The target was homoserine dehydrogenase from Acinetobacter.

Target sequence: MAHQHNKKLFFSGATAAALPTVDLFEYNLAGCQILEIEGVFTGTTNFILNDMLQHECAFTESLEKAQAKGIAEPNSSFDVDGWDTAAKITILANTVLGADLKIQDIPRQGISHVTTEHIRDWKKENIIPRLVGFIHIKNQQIQTGVELRLVPANHPFAHLQSSNKCIRVLTKEMGEFVVSGGASAPLATAAAALKDFELMLKTGC

Starting nanobody (VHH), numbered sequentially along the chain: QVQLVESGGALVQPGGSLRLSCAASGFTLINPYLRWYRQAPGKEREWVAGMLDVGSYTSYEDSVKGRFTISRDDARNTVYLQMNSLKPEDTAVYYCNVYTLTDYWGQGTQVTVSS

Computed backbone of the complex, before any changes:
Amino acid sequence: MAHQHNKKLFFSGATAAALPTVDLFEYNLAGCQILEIEGVFTGTTNFILNDMLQHECAFTESLEKAQAKGIAEPNSSFDVDGWDTAAKITILANTVLGADLKIQDIPRQGISHVTTEHIRDWKKENIIPRLVGFIHIKNQQIQTGVELRLVPANHPFAHLQSSNKCIRVLTKEMGEFVVSGGASAPLATAAAALKDFELMLKTGC
Amino acid sequence: QVQLVESGGALVQPGGSLRLSCAASGFTLINPYLRWYRQAPGKEREWVAGMLDVGSYTSYEDSVKGRFTISRDDARNTVYLQMNSLKPEDTAVYYCNVYTLTDYWGQGTQVTVSS
Repeated sequence: MAHQHNKKLFFSGATAAALPTVDLFEYNLAGCQILEIEGVFTGTTNFILNDMLQHECAFTESLEKAQAKGIAEPNSSFDVDGWDTAAKITILANTVLGADLKIQDIPRQGISHVTTEHIRDWKKENIIPRLVGFIHIKNQQIQTGVELRLVPANHPFAHLQSSNKCIRVLTKEMGEFVVSGGASAPLATAAAALKDFELMLKTGC
Repeated sequence: QVQLVESGGALVQPGGSLRLSCAASGFTLINPYLRWYRQAPGKEREWVAGMLDVGSYTSYEDSVKGRFTISRDDARNTVYLQMNSLKPEDTAVYYCNVYTLTDYWGQGTQVTVSS
């Protein structure tokens, strides 16, 4: 039930700075060192890209289909230009890794540049486009972005339905974790690597 | 800025081998997709092989599968096409392509397979 998650999110989200993050951060870091967080967060872009692949139609045609089905709002720029994904990456970087990022700091690329020629080529070549948000940690520096990512058909991001989300976390100690699911799937992974979702909600990170 | 320079094209006998190189510079954080295309005289340009930057994923057009191998040397920023068991129908200008946000093309290198 979303109610219980909403209560935990309410403590963290509504009070934002109610709990110290440093103490809980140290507790969670004792478990794993996070190297990469990547995800497909926006169902609207999944629908559009899937529809373009299936029907080899223009971006605008698939966007109009999404709007007609109520999957996309009439003004869909927030989703298709990658702002929604950038916002989620910003939240994750700040709450899980203690970064101090603003959404404007996230380099991003949307999906509106994808052409039917791209789609025909990628389909023949058996590769799948996805809008991916990423956080990579290298030499204690955090690199973030939102990009159109091309993946092979066996990749966890390849076969997502419009309602699916998928998060990949690479840790030093425990390797890779992949969590995927529908709209009700928790943003928190089973792995402590994404920093316990309950901790994020409780600490106001 | 991405710049691509192909080399290695030559005249070779049927059954022979040849290795093409594509020196690349200016790669970005956008996951590049690396490809080889070819264009025979009077024909449309056709895809030959592709490689994703982050994976061991490679793919080939059916007529070259098993004979051609795409590979990469990250230290030299160079993409290769190893072509074995060459046939006269492989005669074409071969182009290197990198997709990031847009397609970048090299100028091509001529491969001629003739006895």

All structures and binding outcomes here were predicted by computer, and none was measured experimentally.

Round 1 introduced G55Y in CDR2, and the calculation favored it. The glycine had made no consistent contact, whereas the tyrosine lay against the target's V151, P152 and H155. The gain probably came from covering this largely nonpolar patch with a broad ring. Y55 entered the baseline, the best design so far.

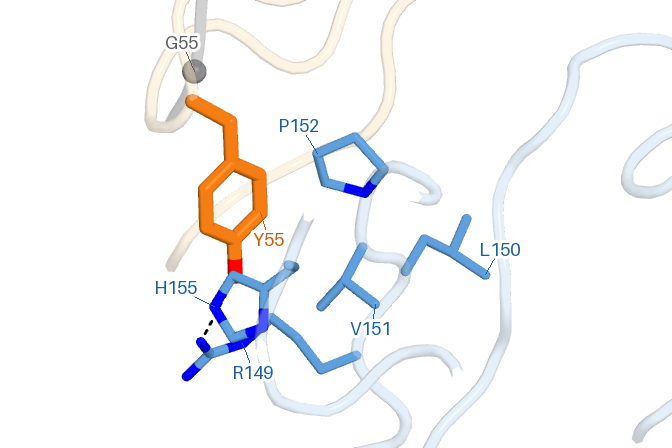
G55Y beside target V151, P152 and H155, with the old side chain in gray, the new one in orange and target residues in blue. In every panel, a dashed line is a polar contact in that particular model; the text goes by what most predictions agree on, which may be fewer bonds.

Round 2 combined N31K + Y55F and was disfavored. In CDR1, K31 touched the target's R149 as N31 had, now placing a positive charge beside another. F55 kept target H155 and reached N154 but left V151 and P152, while the binder's V54 picked up P152. Either the charge or the altered ring contacts could have been responsible. Neither substitution was kept.

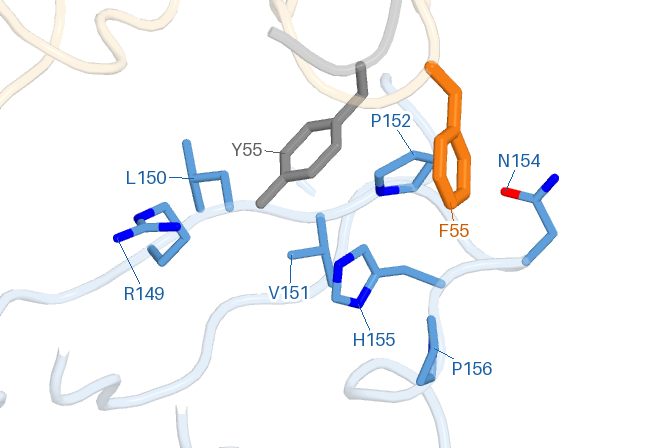
Y55F with target V151, P152, N154 and H155.

In round 3, the calculation favored L29F + I30R, both in CDR1. Position 29 had no lasting contact with the target before or after. R30 preserved the isoleucine's contact with target F134 and added a salt bridge to E147, although it also came near the positive R149. The salt bridge was a plausible source of the gain, but the substitutions were not tested separately. Both joined the baseline.

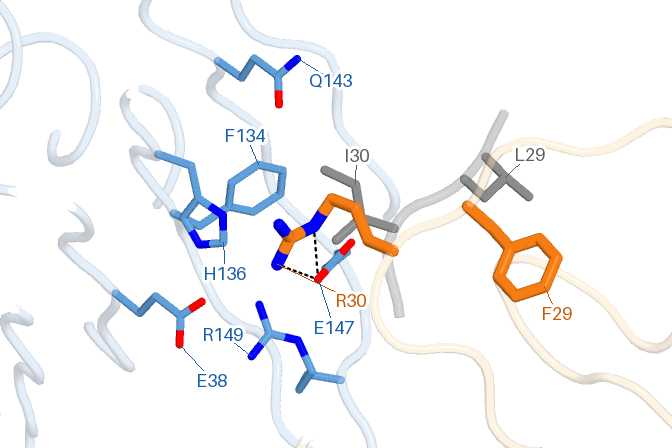
L29F + I30R with target F134, E147 and R149.

Round 4, Y57F in CDR2, left the prediction about the same. The ring still rested on the target's I127 and P152, but removing the hydroxyl ended the hydrogen bonds to the backbone of E125 and N126. Those bonds apparently added little, perhaps because water could replace them. The baseline kept Y57.

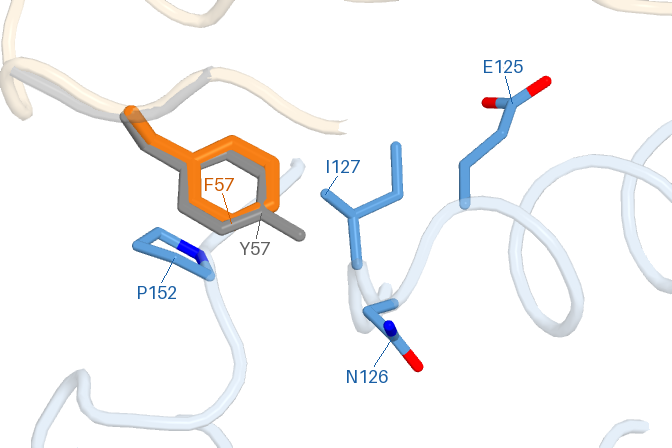
Y57F with target E125, N126, I127 and P152.

R35K + L101R, in round 5, was neither favored nor disfavored. In CDR1, R35 had formed a salt bridge with target E125, whereas the shorter lysine only grazed W122 and E125. In CDR3, R101 reproduced the leucine's contact and backbone hydrogen bond with target Q109. Retaining a positive charge near E125 may have been enough, though the substitutions could also have offset each other. The pair was not adopted.

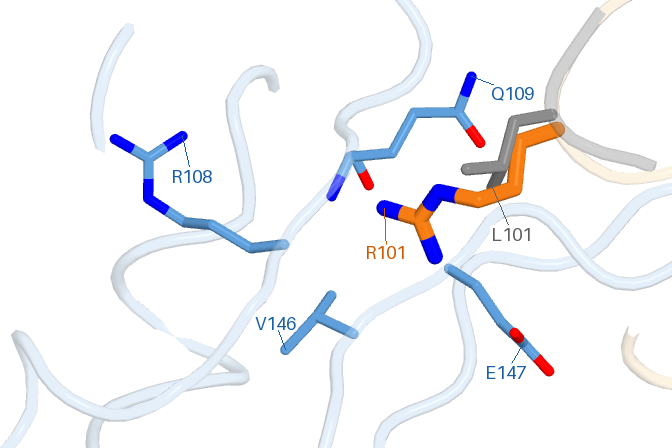
L101R with target R108 and Q109.

Round 6 tried R35M, which the calculation strongly disfavored. The model could no longer place the nanobody reliably, so there were no new contacts to interpret. Methionine is long and flexible but cannot form arginine's salt bridge with target E125, which suggested that the charge mattered. R35 stayed.

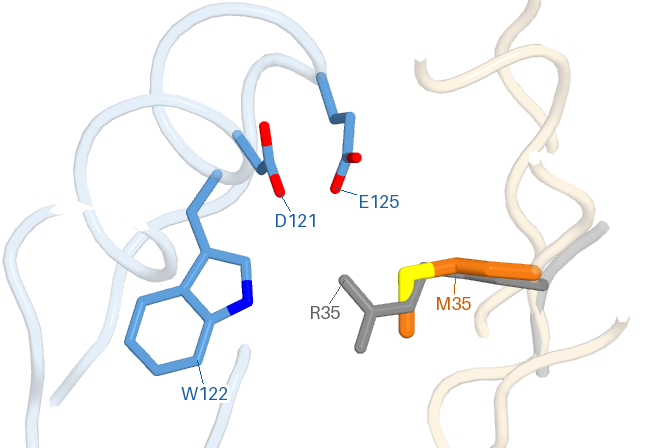
R35M with target D121, W122 and E125.

Round 7 paired Y33G + D103L and was heavily disfavored. Y33, in CDR1, had hydrogen-bonded to target E125 and lain against E125, I127 and L150. D103, in CDR3, had hydrogen-bonded to target H118. The new side chains could make neither bond, and glycine also gave up the ring's surface. No dependable complex was predicted, and the loss could not be assigned to either position. Both were left as before.

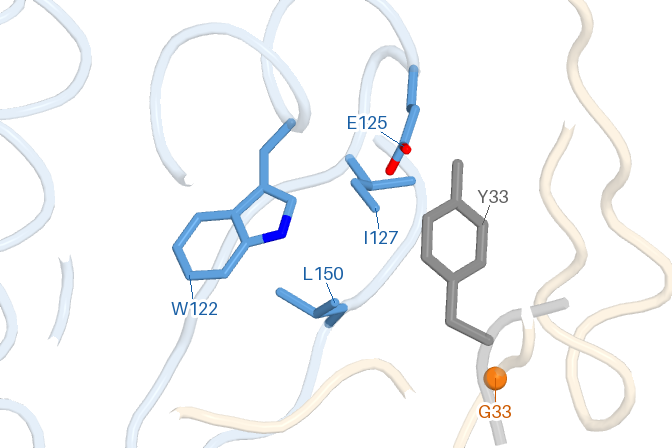
Y33G with target W122, E125, I127 and L150.

In round 8, Y99W in CDR3 made no appreciable difference to the calculation. Tryptophan covered the target's W122, L148 and L150 as tyrosine had. The hydrogen bond to target H113 disappeared, as did the contact between binder L52 and target L150. Either aromatic ring seemed to suit this hydrophobic patch, and Y99 was retained.

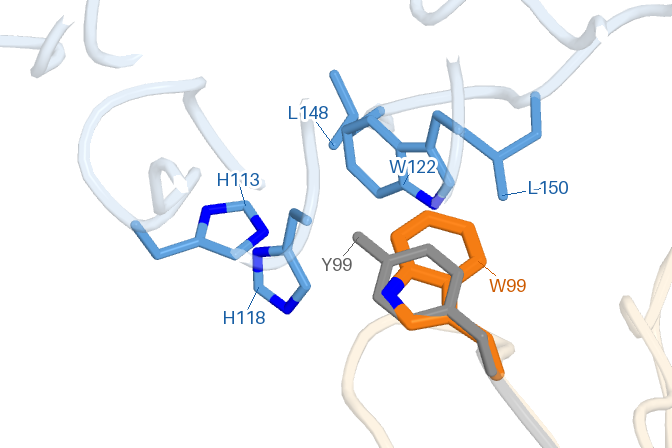
Y99W with target H113, W122, L148 and L150.

Round 9 tested R30Y + L101K, with an essentially neutral result. Y30 exchanged the arginine's contacts with target F134 and E147 for contact and a hydrogen bond with H136, and it removed the like charge near R149. K101 met target Q109 just as leucine had. Binder Y55 lost a hydrogen bond that it made to target R149 in the baseline. Gains and losses may have balanced, and the salt bridge at position 30 looked replaceable. The baseline stood.

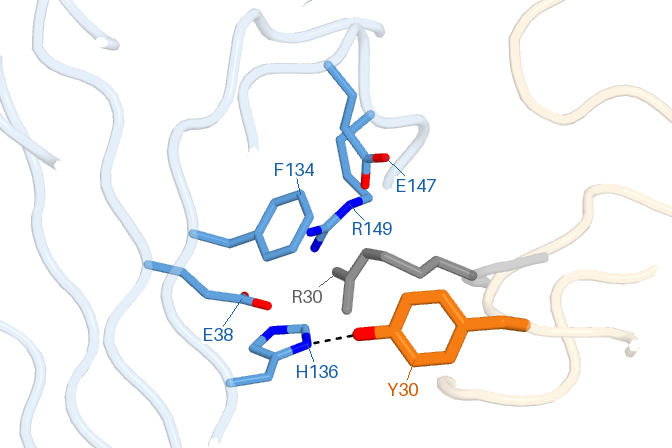
R30Y with target F134, H136, E147 and R149.

The calculation strongly disfavored round 10, N31Q + S59Y. Both residues went from glancing contacts to closer ones: Q31 hydrogen-bonded to target R149, and Y59, in CDR2, settled against E125 and I127. Meanwhile, binder Y55 lost its hydrogen bond to R149, and Y57 lost its bond to the backbone of N126. The larger side chains may have displaced their neighbors, but similar bonds had been lost harmlessly in rounds 4 and 9, so the contacts did not explain the size of the drop. The pair was discarded.

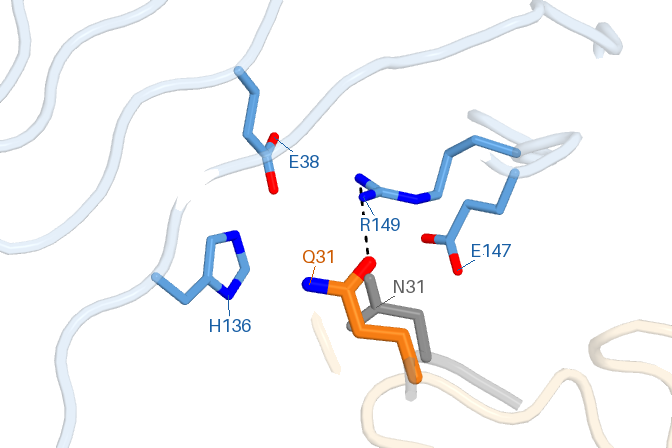
N31Q with target E147 and R149.

Round 11 made Y33K, and this was disfavored. Lysine replaced the tyrosine's hydrogen bond to target E125 with a salt bridge and still touched I127 and L150, while binder S59 moved closer to E125. A thin, charged chain probably covered those hydrophobic residues less well than a ring, and E125 already had a positive partner in binder R35. Y33 remained.

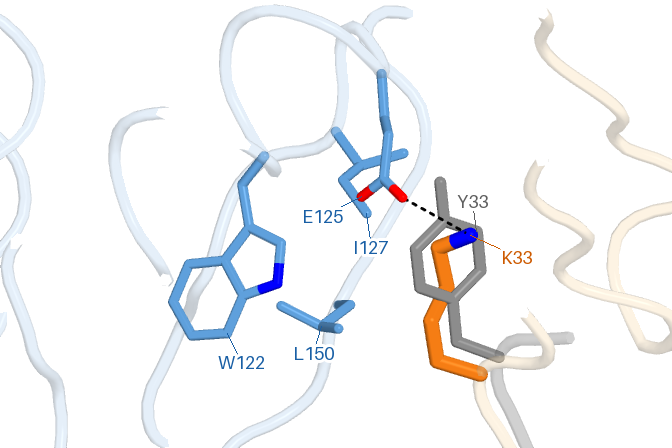
Y33K with target E125, I127 and L150.

With S59K in round 12, the prediction hardly moved. Serine had only brushed target E125, and lysine made fuller contact without forming a salt bridge. Another positive charge near this glutamate brought no evident benefit, so the baseline kept S59.

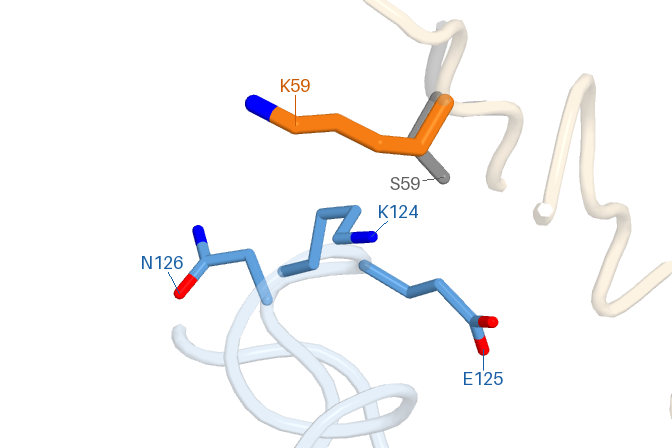
S59K with target K124, E125 and N126.

Round 13, the reversion Y55G, was disfavored by the calculation. It removed the contacts with target V151, P152 and H155 and the hydrogen bond to R149. Binder N31 gained contact with R149 and a hydrogen bond to E147, while framework W47 lost a hydrogen bond to E125. The result agreed with round 1 on the value of the tyrosine, which stayed.

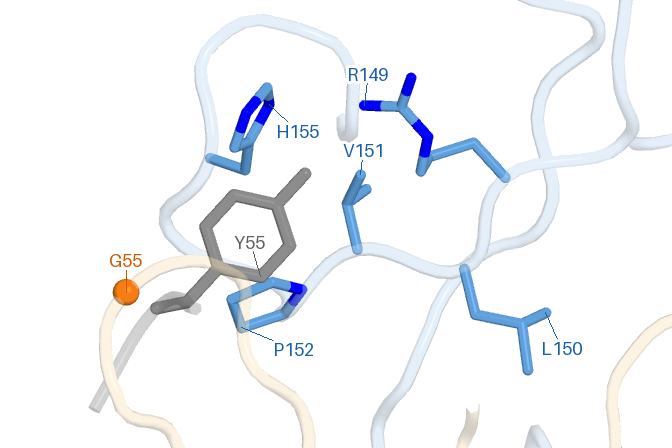
Y55G with target R149, V151, P152 and H155.

Y33K + Y57W followed in round 14 and was disfavored by a wide margin. K33 again formed a salt bridge with target E125 and touched I127 and L150. W57 stayed against I127 and P152 but lacked the backbone hydrogen bonds to E125 and N126. The drop exceeded that for Y33K alone, so tryptophan appeared to add a penalty, at least alongside K33. Since F57 had done without the same bonds, bulk was the likelier cause. Neither was carried forward.

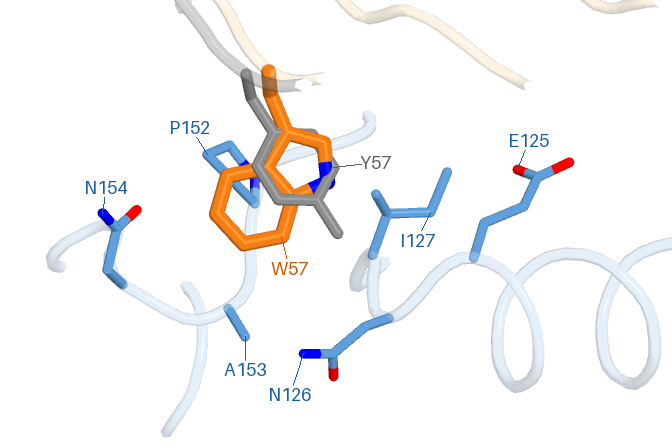
Y57W with target E125, N126, I127 and P152.

Round 15 substituted R35Y, which was sharply disfavored. As with methionine, the nanobody's position on the target became uncertain. Tyrosine can donate a hydrogen bond but cannot supply a salt bridge to target E125. Both neutral replacements had fared badly, whereas the variant containing lysine had held level, again pointing to a need for positive charge. R35 was kept.

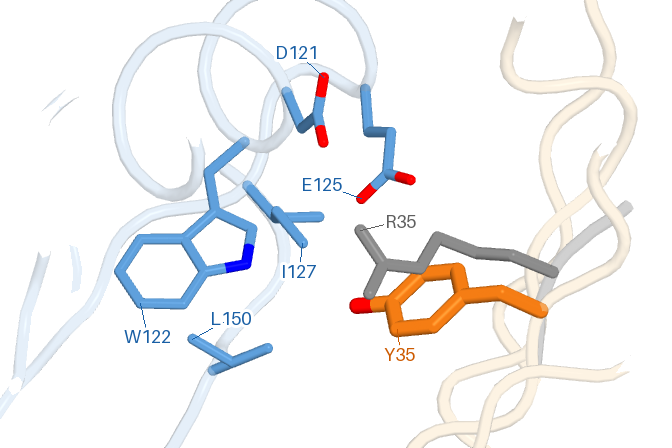
R35Y with target D121, W122 and E125.

In round 16, L101G was favored by the calculation. Glycine gave up the leucine's side-chain contact with target Q109 but preserved the backbone hydrogen bond. Variants carrying arginine or lysine here had matched leucine, so a long side chain seemed to offer little. Glycine may have let CDR3 settle more comfortably, although the contacts alone did not explain the gain. G101 entered the baseline.

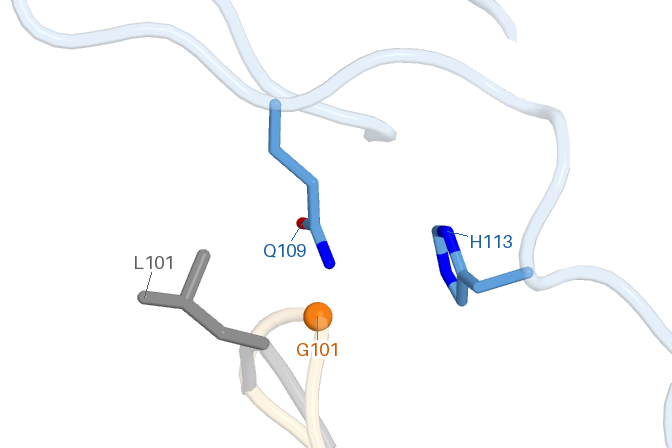
L101G with target Q109 and H113.

Round 17 repeated Y99W on this baseline, and the calculation was again indifferent. W99 kept the contacts with target W122, L148 and L150, reached H118, and traded the hydrogen bond to H113 for one to the backbone of L148. The backbone bond to target Q109 passed from binder G101 to T100, and binder L52 lost contact with L150. The rearrangement brought no net predicted gain, so Y99 stayed.

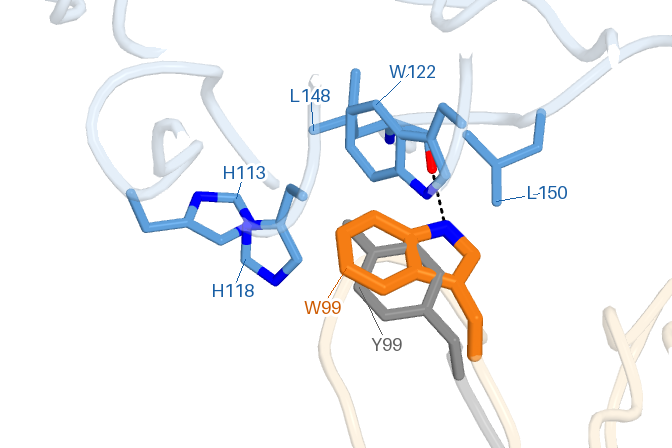
Y99W with target H113, H118, W122, L148 and L150.

Round 18 tried Y99S, which the calculation disfavored. Serine made no sustained contact, giving up target H113, W122, L148 and L150, and binder L52 again lost L150. Tryptophan had shed both the H113 bond and that L52 contact without penalty, so the missing ring was the probable cause. Y99 was retained.

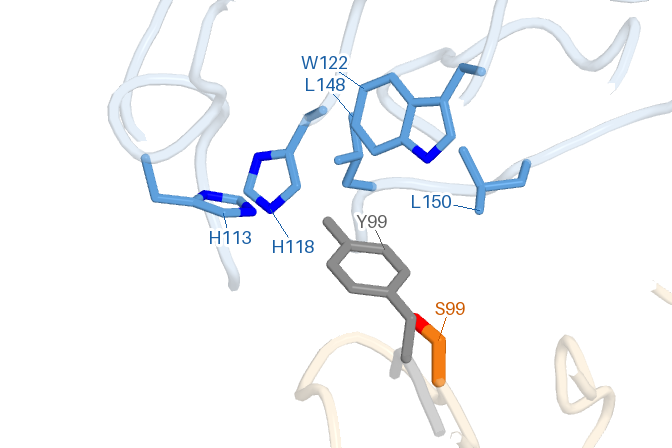
Y99S with target H113, W122, L148 and L150.

The best design was the baseline from round 16, carrying L29F + I30R + G55Y + L101G. The calculation strongly favored it over the starting nanobody and predicted its interface with confidence.

Final sequence: QVQLVESGGALVQPGGSLRLSCAASGFTFRNPYLRWYRQAPGKEREWVAGMLDVYSYTSYEDSVKGRFTISRDDARNTVYLQMNSLKPEDTAVYYCNVYTGTDYWGQGTQVTVSS

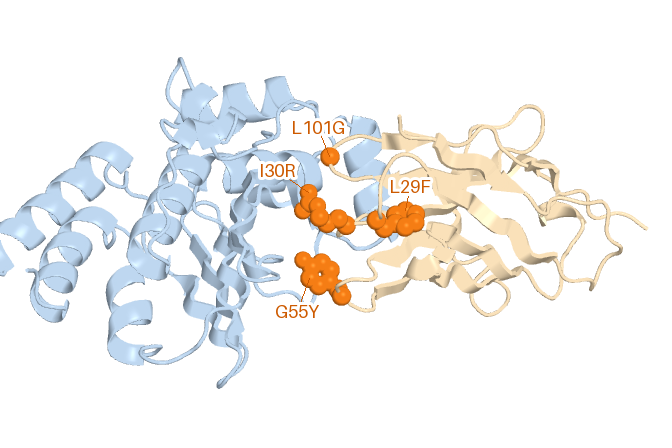
The final complex, with the target in pale blue, the binder in pale orange and the side chains that differ from the start as orange spheres.

Overall, the predictions favored aromatic cover for the target's nonpolar surface and a positive partner for its E125. On the binder, that meant tyrosine at 33 against E125, I127 and L150, and a positive residue at 35, where arginine made the salt bridge. They also favored tyrosine at 55 over V151, P152 and H155, tyrosine or phenylalanine at 57 over I127 and P152, and tyrosine or tryptophan at 99 over W122, L148 and L150. Glycine was preferred at 101, with its backbone meeting target Q109.

F29 and R30 were favored only as a pair, and neither was among the final interface contacts. Binder Y37, W47, L52 and D103 engaged target D121, K124/E125, L150/V151 and H118, respectively, but none was tested alone. The predictions argued against a neutral residue at 35, losing the rings at 33, 55 or 99, enlarging 31 and 59 together, and combining tryptophan at 57 with lysine at 33. An added hydrogen bond or salt bridge did not by itself improve predicted binding.